# Side-chain replacements in an antibody Fv against SoxS

The target is the regulatory protein SoxS from Enterobacterales.

Target sequence: MINKKEIIDDLIVWIEGNIENRLDIDTLAKKSGYSKWHLQRVFYTCTGTKIGNFIREMKLSHAANLLLKQKSQ

Starting Fv, numbered sequentially along each chain: VH: EVQLVESGGGLVQPDGSLRLSCAVSGYSINIYSADNWIRQTPGKGLEWVASVTYRGRTKYNPSVKGRITISRDGSKNTFYLQMNSLRAEDTAVYYCAKLIVINEYMAIAVWGQGTLVTVSS VL: DIQLTQSPSSLSASVGDRVTITCRASKSVFYLGSDSLNWYQQKPGRAPKLLIYAASNLQSGVPSRFSGSGSGTHFTLTISSLQPEDFATYYCQQNVGRIITFGQGTKVEIK

The predicted pose of the binder on its target:
Amino acid sequence: MINKKEIIDDLIVWIEGNIENRLDIDTLAKKSGYSKWHLQRVFYTCTGTKIGNFIREMKLSHAANLLLKQKSQ
Amino acid sequence: EVQLVESGGGLVQPDGSLRLSCAVSGYSINIYSADNWIRQTPGKGLEWVASVTYRGRTKYNPSVKGRITISRDGSKNTFYLQMNSLRAEDTAVYYCAKLIVINEYMAIAVWGQGTLVTVSS
Amino acid sequence: DIQLTQSPSSLSASVGDRVTITCRASKSVFYLGSDSLNWYQQKPGRAPKLLIYAASNLQSGVPSRFSGSGSGTHFTLTISSLQPEDFATYYCQQNVGRIITFGQGTKVEIK
């Protein structure tokens, strides 16, 4: 049996592999098998961070890394 | 193109130790992946050994738990398999393999060539 | 763990034959919105090569004579017209929860 913490960890791997794509809550809820409300609750419980904030921070970090690689080249 | 190259295989005595390395080129191990060790024997076929994500989260096959450690060094773009207390059943070809996201699905799509580990007295 | 059982363990067929290999899972492999069941080809002395991912998706560069189908616990790999280069061992594989298991393999021999 896969517990909710493991599901959230695997979802994070999927999010990071799709960071350049649109990552809305409807898509993520479908992926996780949770309702939108339940996904937000479980994600926060497991990570200490709201899923929307997590995605924003990951997209900003990704964009910053692309800019740093461009500058150093 | 992404390439994975295993090294560190060889002959080792029972209860000995060995460290395998997987050098990754054409892709940073610091993004978008879970890196795996998979081994193959004629008797047991393909058997997953361990995985580590780019964020450092690890998982192990229960059959090797406690004796084997997967790790990564992002600065060298390399990940490792430390094997201790080796037994005859650990004799196998060891592959490193990368689980990636393909069109919204996760699959192991890139494999190294394999390195042979032989445990014999 | 999800155990995968392939059938048959080996087969012999002629060039041009339609070949079907089955894979049965001990539990559903549906995970994160899809069936996490993949198919690999392995030739002697070489690493496995991905053919089909998520039950039915053809990997880039793989000939269209290969196809996959199925869902949940029952899956098939089909080679519509066997070619001499298709002599190999075929494995199904699942990665639910990043815990990976393989079927025992199906050896395809050319008559």

All structures and outcomes here are computed, not measured, with each design judged at its predicted interface.

## Heavy-chain I to K at position 29

In the starting design, heavy-chain I29 in CDR-H1 has no steady target contact. What happens when it becomes lysine?

The design underperforms the start by far in silico and cannot be confidently placed on the target. Contacts do not explain this; perhaps the hydrophobic isoleucine supports the loop's shape. The start remains the running best.

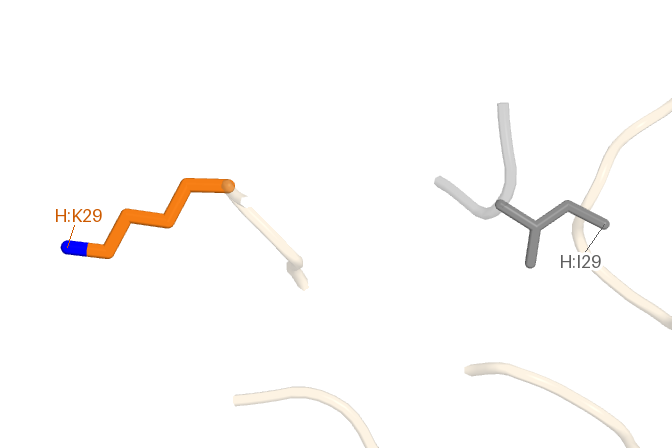
Heavy-chain I (gray) to K (orange) at position 29 is overlaid on the earlier pose, with no target residue (blue elsewhere) near enough to draw. Dashes in these pictures mark polar contacts in a single prediction; a bond that most other predictions lack is treated as absent in the text.

## Light-chain Y to Q at position 31

Light-chain Y31 in CDR-L1 rests against target I2 and D10 and hydrogen-bonds to D10. How does glutamine compare?

It underperforms in silico, and its placement is uncertain. Glutamine can donate hydrogen bonds but probably lacks the ring's reach and packing surface.

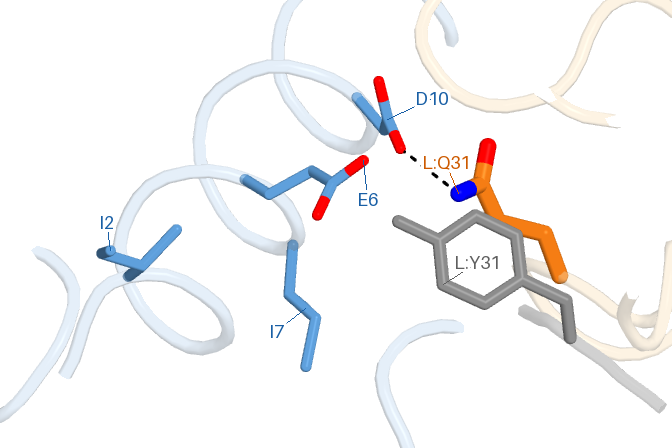
Light-chain Y to Q at position 31, with target I2, E6, I7 and D10.

## Heavy-chain Y to H at position 105, light-chain Y to F at position 31

Heavy-chain Y105 in CDR-H3 grazes target W14, while light-chain Y31 hydrogen-bonds to target D10. What follows from changing both rings?

The pair underperforms heavily in silico, yielding no reliable pose. Losing the light-chain hydroxyl is a plausible cause, but neither replacement is isolated.

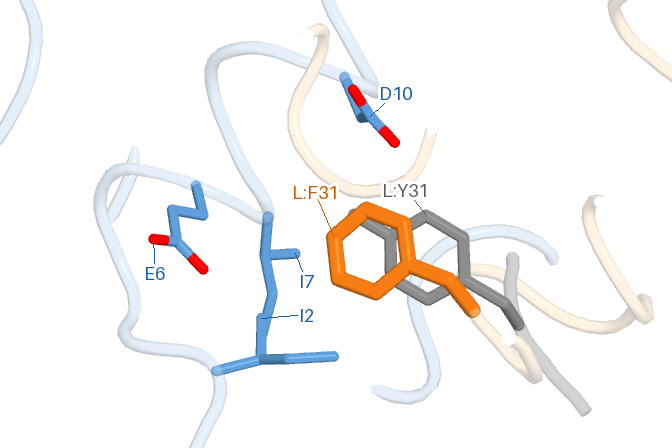
Light-chain Y to F at position 31, near target I2 and D10.

## Heavy-chain I to K at position 29 and R to V at position 57

Heavy-chain R57 in CDR-H2 lies against target D9 in a salt bridge, while heavy-chain I29 has no steady partner. How does replacing both fare?

In silico, the design greatly underperforms, with no dependable pose. The lysine alone already does this, so the valine's effect is unknown.

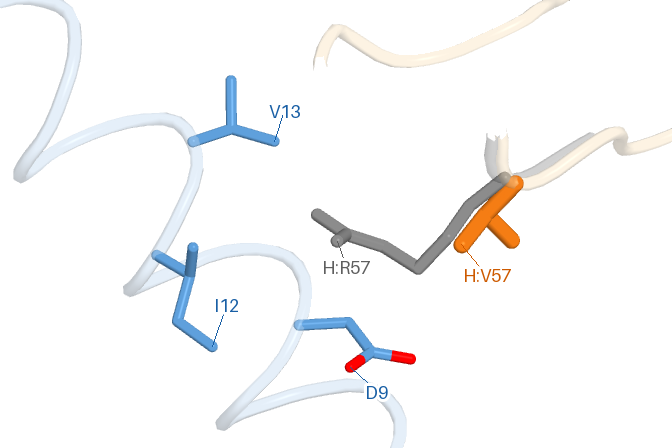
Heavy-chain R to V at position 57, overlaid on the earlier pose beside target D9, I12 and V13.

## Heavy-chain Y to E at position 54

Heavy-chain Y54 in CDR-H2 touches and hydrogen-bonds to target E16. What does glutamate do here?

It underperforms by a wide margin in silico, leaving the pose unresolved. A carboxylate would likely repel target E16 while giving up the ring's packing.

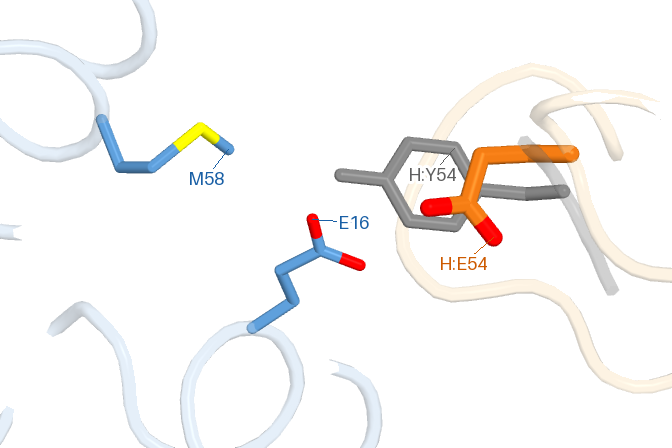
Heavy-chain Y to E at position 54, overlaid on the earlier pose beside target E16 and M58.

## Light-chain L to A at position 32

Light-chain L32 in CDR-L1 leans on target D10. What comes of shortening it?

Alanine severely underperforms in silico, and no trustworthy pose emerges. Leucine's bulk probably helps seat the loop against the target helix.

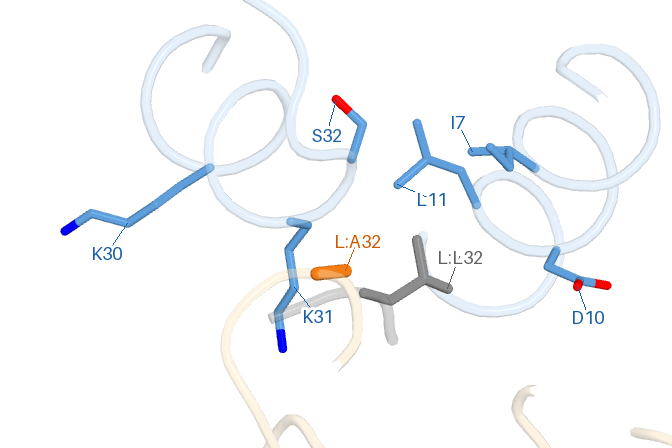
Light-chain L to A at position 32, overlaid on the earlier pose near target D10, L11 and K31.

## Light-chain G to A at position 97

Light-chain G97 in CDR-L3 only brushes target I2 and D10. What does an added methyl group do?

This design far outperforms the start in silico and becomes the running best. The alanine nestles against target I2. Heavy-chain Y27 gains contact with target L66 and K69, and heavy-chain I29 with target I19. However, heavy-chain Y54 loses its hydrogen bond to target E16, and heavy-chain K59 its salt bridge to target D10. The methyl may fill a gap and stiffen the loop, shifting how the Fv sits.

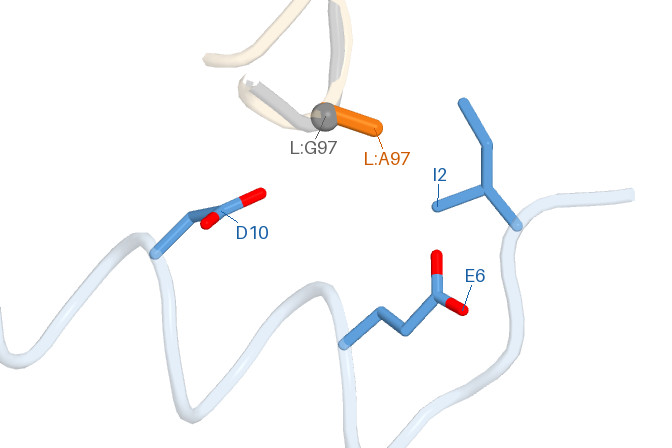
Light-chain G to A at position 97, with target I2, E6 and D10.

## Heavy-chain E to G at position 104, light-chain I to R at position 99

Heavy-chain E104 in CDR-H3 rests on target W14, and its backbone hydrogen-bonds to target W14 and K31. Light-chain I99 in CDR-L3 has no steady contact. How do glycine and arginine fare?

Together they outperform in silico and join light-chain A97 in the running best. Glycine keeps the backbone bonds, and arginine forms a salt bridge with target E6, which heavy-chain K59 now also touches. A more positive binder plausibly suits this acidic surface, though the credit cannot be divided.

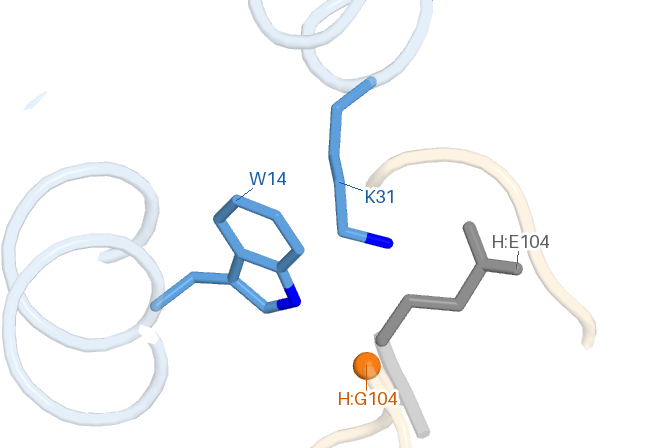
Heavy-chain E to G at position 104, with target W14 and K31.

## Heavy-chain R to D at position 57 and Y to F at position 105

Heavy-chain R57 pairs with target D9, and heavy-chain Y105 skims target W14. What if one charge is reversed and one hydroxyl removed?

The design roughly matches the running best in silico and is not kept. Phenylalanine still skims target W14, while aspartate puts a like charge beside target D9. The contacts do not explain this tolerance; the bridge may contribute little.

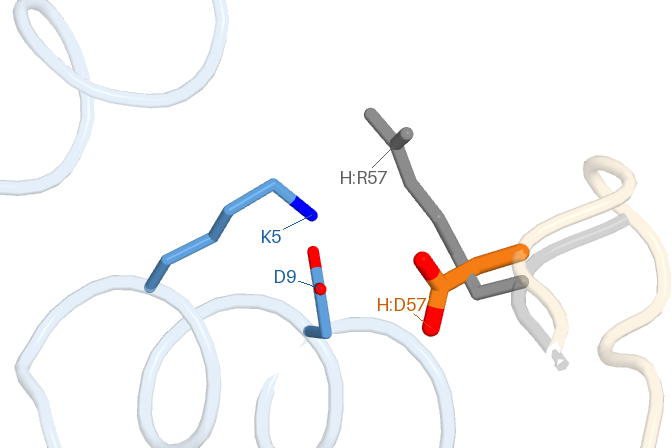
Heavy-chain R to D at position 57, with target K5 and D9.

## Heavy-chain M to F at position 106

Heavy-chain M106 in CDR-H3 sits against target V13 and W14. How does an aromatic ring compare?

The result is about even in silico, so methionine stays. Phenylalanine covers the same residues, suggesting that this patch accepts either large hydrophobic side chain.

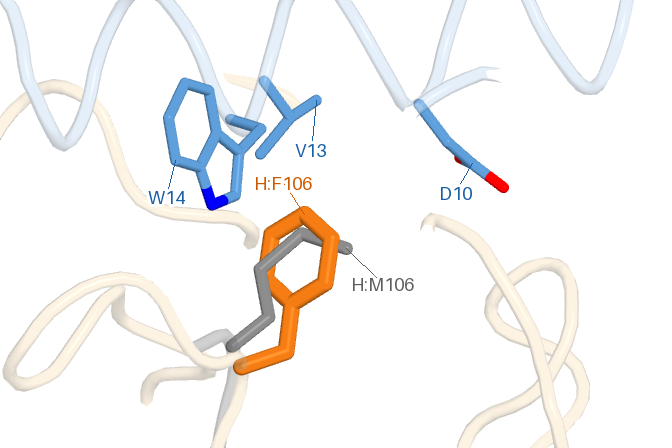
Heavy-chain M to F at position 106, with target D10, V13 and W14.

## Heavy-chain Y to N at position 27, light-chain Y to R at position 31

Heavy-chain Y27 in CDR-H1 lies on target L66 and K69, and light-chain Y31 on target I2 and D10. What happens without these rings?

The design underperforms in silico. Asparagine has no steady contact, while arginine forms salt bridges with target E6 and D10 and touches I7. Among other shifts, heavy-chain R55 loses its bridge to target E16. The new charge pairs apparently do not repay the losses.

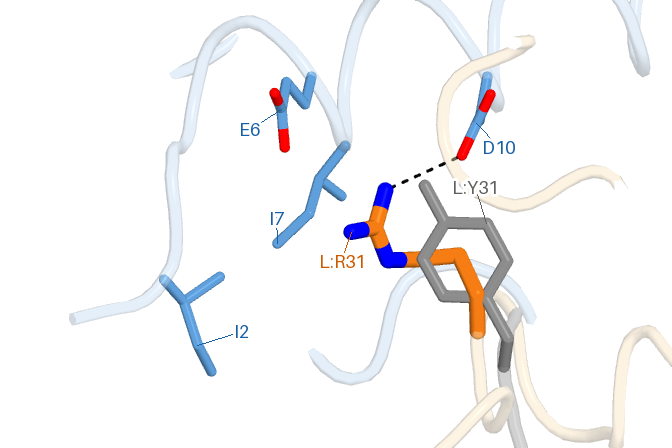
Light-chain Y to R at position 31, with target E6, I7 and D10.

## Heavy-chain Y to F at position 27 and G to D at position 104

Heavy-chain Y27 contacts target L66 and K69, and the backbone of heavy-chain G104 bonds to target W14 and K31. What do phenylalanine and aspartate change?

They come out about level in silico and are not adopted. Those contacts persist and aspartate leans on target W14, though light-chain G33 loses its backbone bond to target K31. The ring at position 27 and the backbone at 104 seem to be what counts.

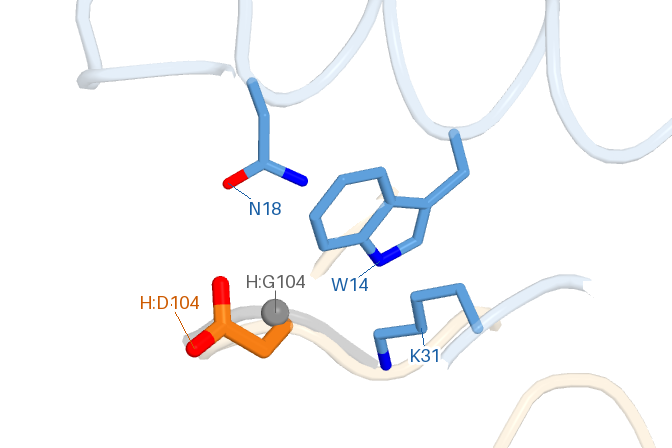
Heavy-chain G to D at position 104, with target W14, N18 and K31.

## Heavy-chain K to H at position 59 and V to T at position 101

Heavy-chain K59 in CDR-H2 forms a salt bridge with target E6, and heavy-chain V101 in CDR-H3 fits against target W14 and G17. How do histidine and threonine do?

They underperform sharply in silico. Histidine touches target D9 instead, threonine retains only target G17, and light-chain G33 loses its backbone bond. The lost charge, a hydroxyl at a nonpolar contact, or both could be responsible.

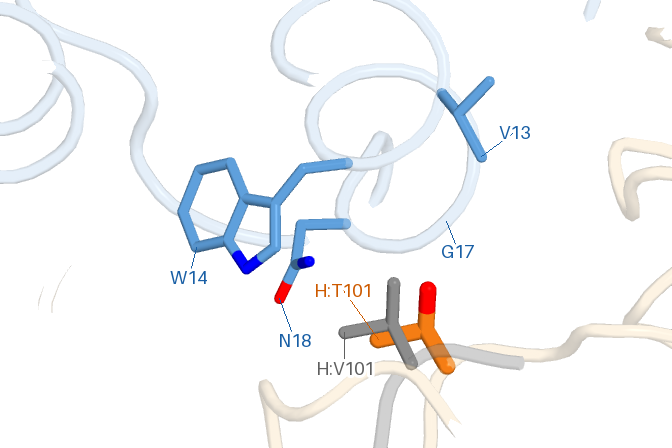
Heavy-chain V to T at position 101, with target V13, W14 and G17.

## Heavy-chain Y to F at position 32 and R to Y at position 55

Heavy-chain Y32 in CDR-H1 contacts target E16, M58 and H62, hydrogen-bonding to H62. Heavy-chain R55 in CDR-H2 touches target F54 and forms a salt bridge with target E16. What does replacing both do?

In silico, the pair underperforms. Phenylalanine keeps only target E16, and the new tyrosine meets target M58. Either lost polar interaction may account for the decline.

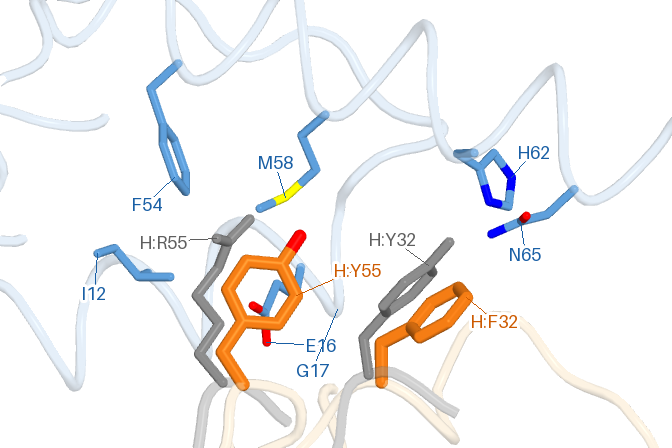
Heavy-chain Y to F at position 32 and R to Y at position 55, with target E16, F54, M58 and H62.

## Heavy-chain Y to K at position 105, light-chain A to R at position 97

Heavy-chain Y105 grazes target W14, and light-chain A97 abuts target I2. What do two more positive charges bring?

This design underperforms in silico. Lysine remains peripheral. Arginine trades target I2 for a salt bridge with target E6, while light-chain R99 loses its own, suggesting competition for one carboxylate.

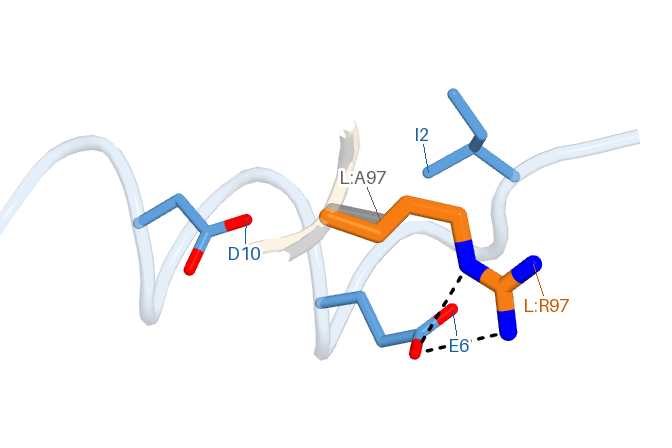
Light-chain A to R at position 97, with target I2, E6 and D10.

## Heavy-chain Y to E at position 105, light-chain G to R at position 33

Heavy-chain Y105 hardly reaches target W14, and light-chain G33 in CDR-L1 shares a backbone hydrogen bond with target K31. What if both become charged?

The design roughly ties in silico, leaving the running best unchanged. Glutamate forms a salt bridge with target K31, and arginine lies on target K31 and target G33. Packing lost by heavy-chain M106 and light-chain L32 may offset these gains.

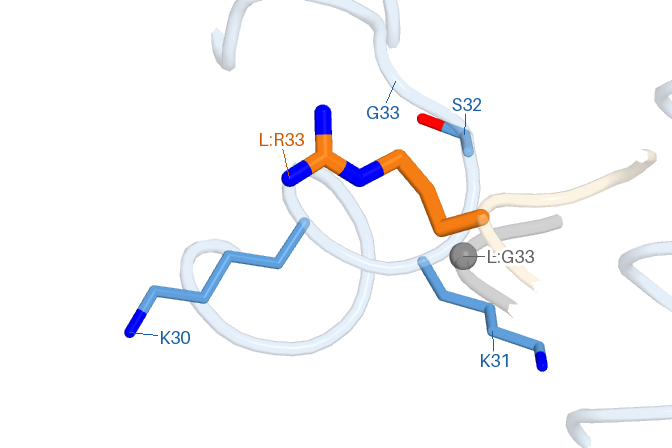
Light-chain G to R at position 33, with target residues K30, K31, S32 and G33.

## Light-chain R to H at position 98

Light-chain R98 in CDR-L3 forms a salt bridge with target D10. How does histidine compare?

It underperforms by far in silico, despite touching target E6, D9 and D10 and hydrogen-bonding to D10. Heavy-chain Y32 also loses target H62, and heavy-chain R55 its bridge to target E16. Shorter and mostly neutral, histidine probably cannot anchor the Fv as arginine does.

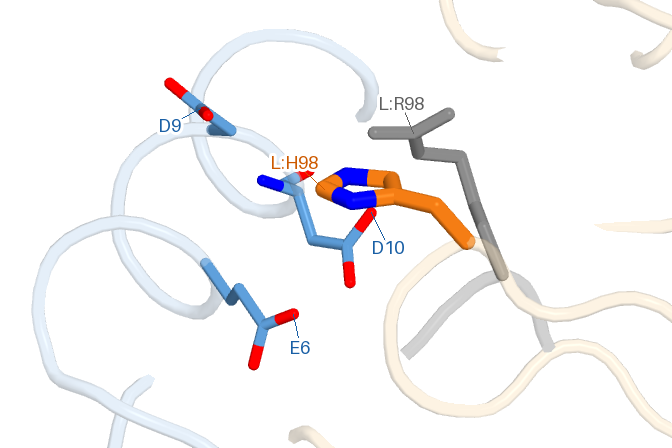
Light-chain R to H at position 98, with target E6, D9 and D10.

## Heavy-chain Y to F at position 27, light-chain Y to L at position 31

Heavy-chain Y27 meets target L66 and K69, while light-chain Y31 touches target I2 and hydrogen-bonds to target D10. How do nonpolar replacements fare?

The combination underperforms in silico. Phenylalanine has no steady contact here, and leucine touches target I7 and D10 without a hydrogen bond. Heavy-chain R55 and light-chain R98 lose their salt bridges. Since phenylalanine is tolerated in an earlier pair, leucine is the likelier cause.

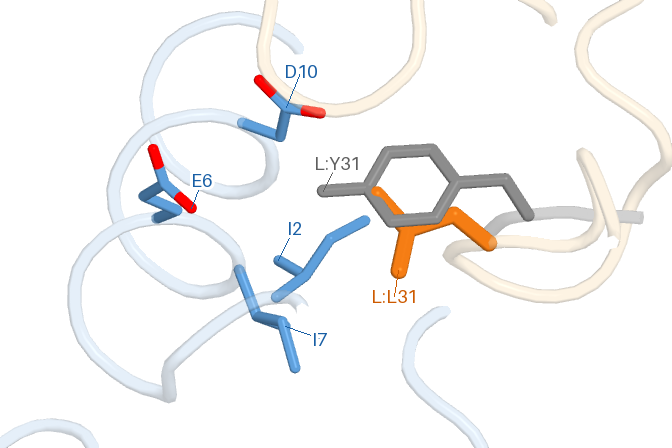
Light-chain Y to L at position 31, with target I2, I7 and D10.

## What the predictions favor

The best design overall carries light-chain G to A at position 97, light-chain I to R at position 99 and heavy-chain E to G at position 104. It far outperforms the start in silico.

Final sequence: VH: EVQLVESGGGLVQPDGSLRLSCAVSGYSINIYSADNWIRQTPGKGLEWVASVTYRGRTKYNPSVKGRITISRDGSKNTFYLQMNSLRAEDTAVYYCAKLIVINGYMAIAVWGQGTLVTVSS VL: DIQLTQSPSSLSASVGDRVTITCRASKSVFYLGSDSLNWYQQKPGRAPKLLIYAASNLQSGVPSRFSGSGSGTHFTLTISSLQPEDFATYYCQQNVARRITFGQGTKVEIK

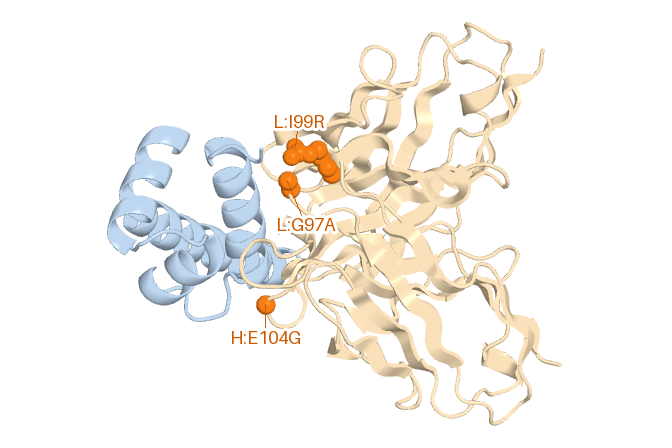
The final complex shows the target in pale blue, the binder in pale orange and side chains that differ from the start as orange spheres.

The predictions favor well-placed positive charges along the target's acidic helix: light-chain R98 at target D10 above all and, less certainly, light-chain R99 and heavy-chain K59 at target E6 and heavy-chain R55 at target E16. They favor tyrosine at light-chain 31, heavy-chain 54 and possibly heavy-chain 32.

For packing, they favor a small alanine at light-chain 97 against target I2, leucine's bulk at light-chain 32 and probably hydrophobic residues at heavy-chain 101 and 106 around target W14. A ring at heavy-chain 27 may help, while heavy-chain 57, 104 and 105 appear more permissive.

They disfavor lysine at heavy-chain 29, an acid facing target E16, arginines competing for target E6, and giving up the salt bridge to target D10 for additional loose contacts.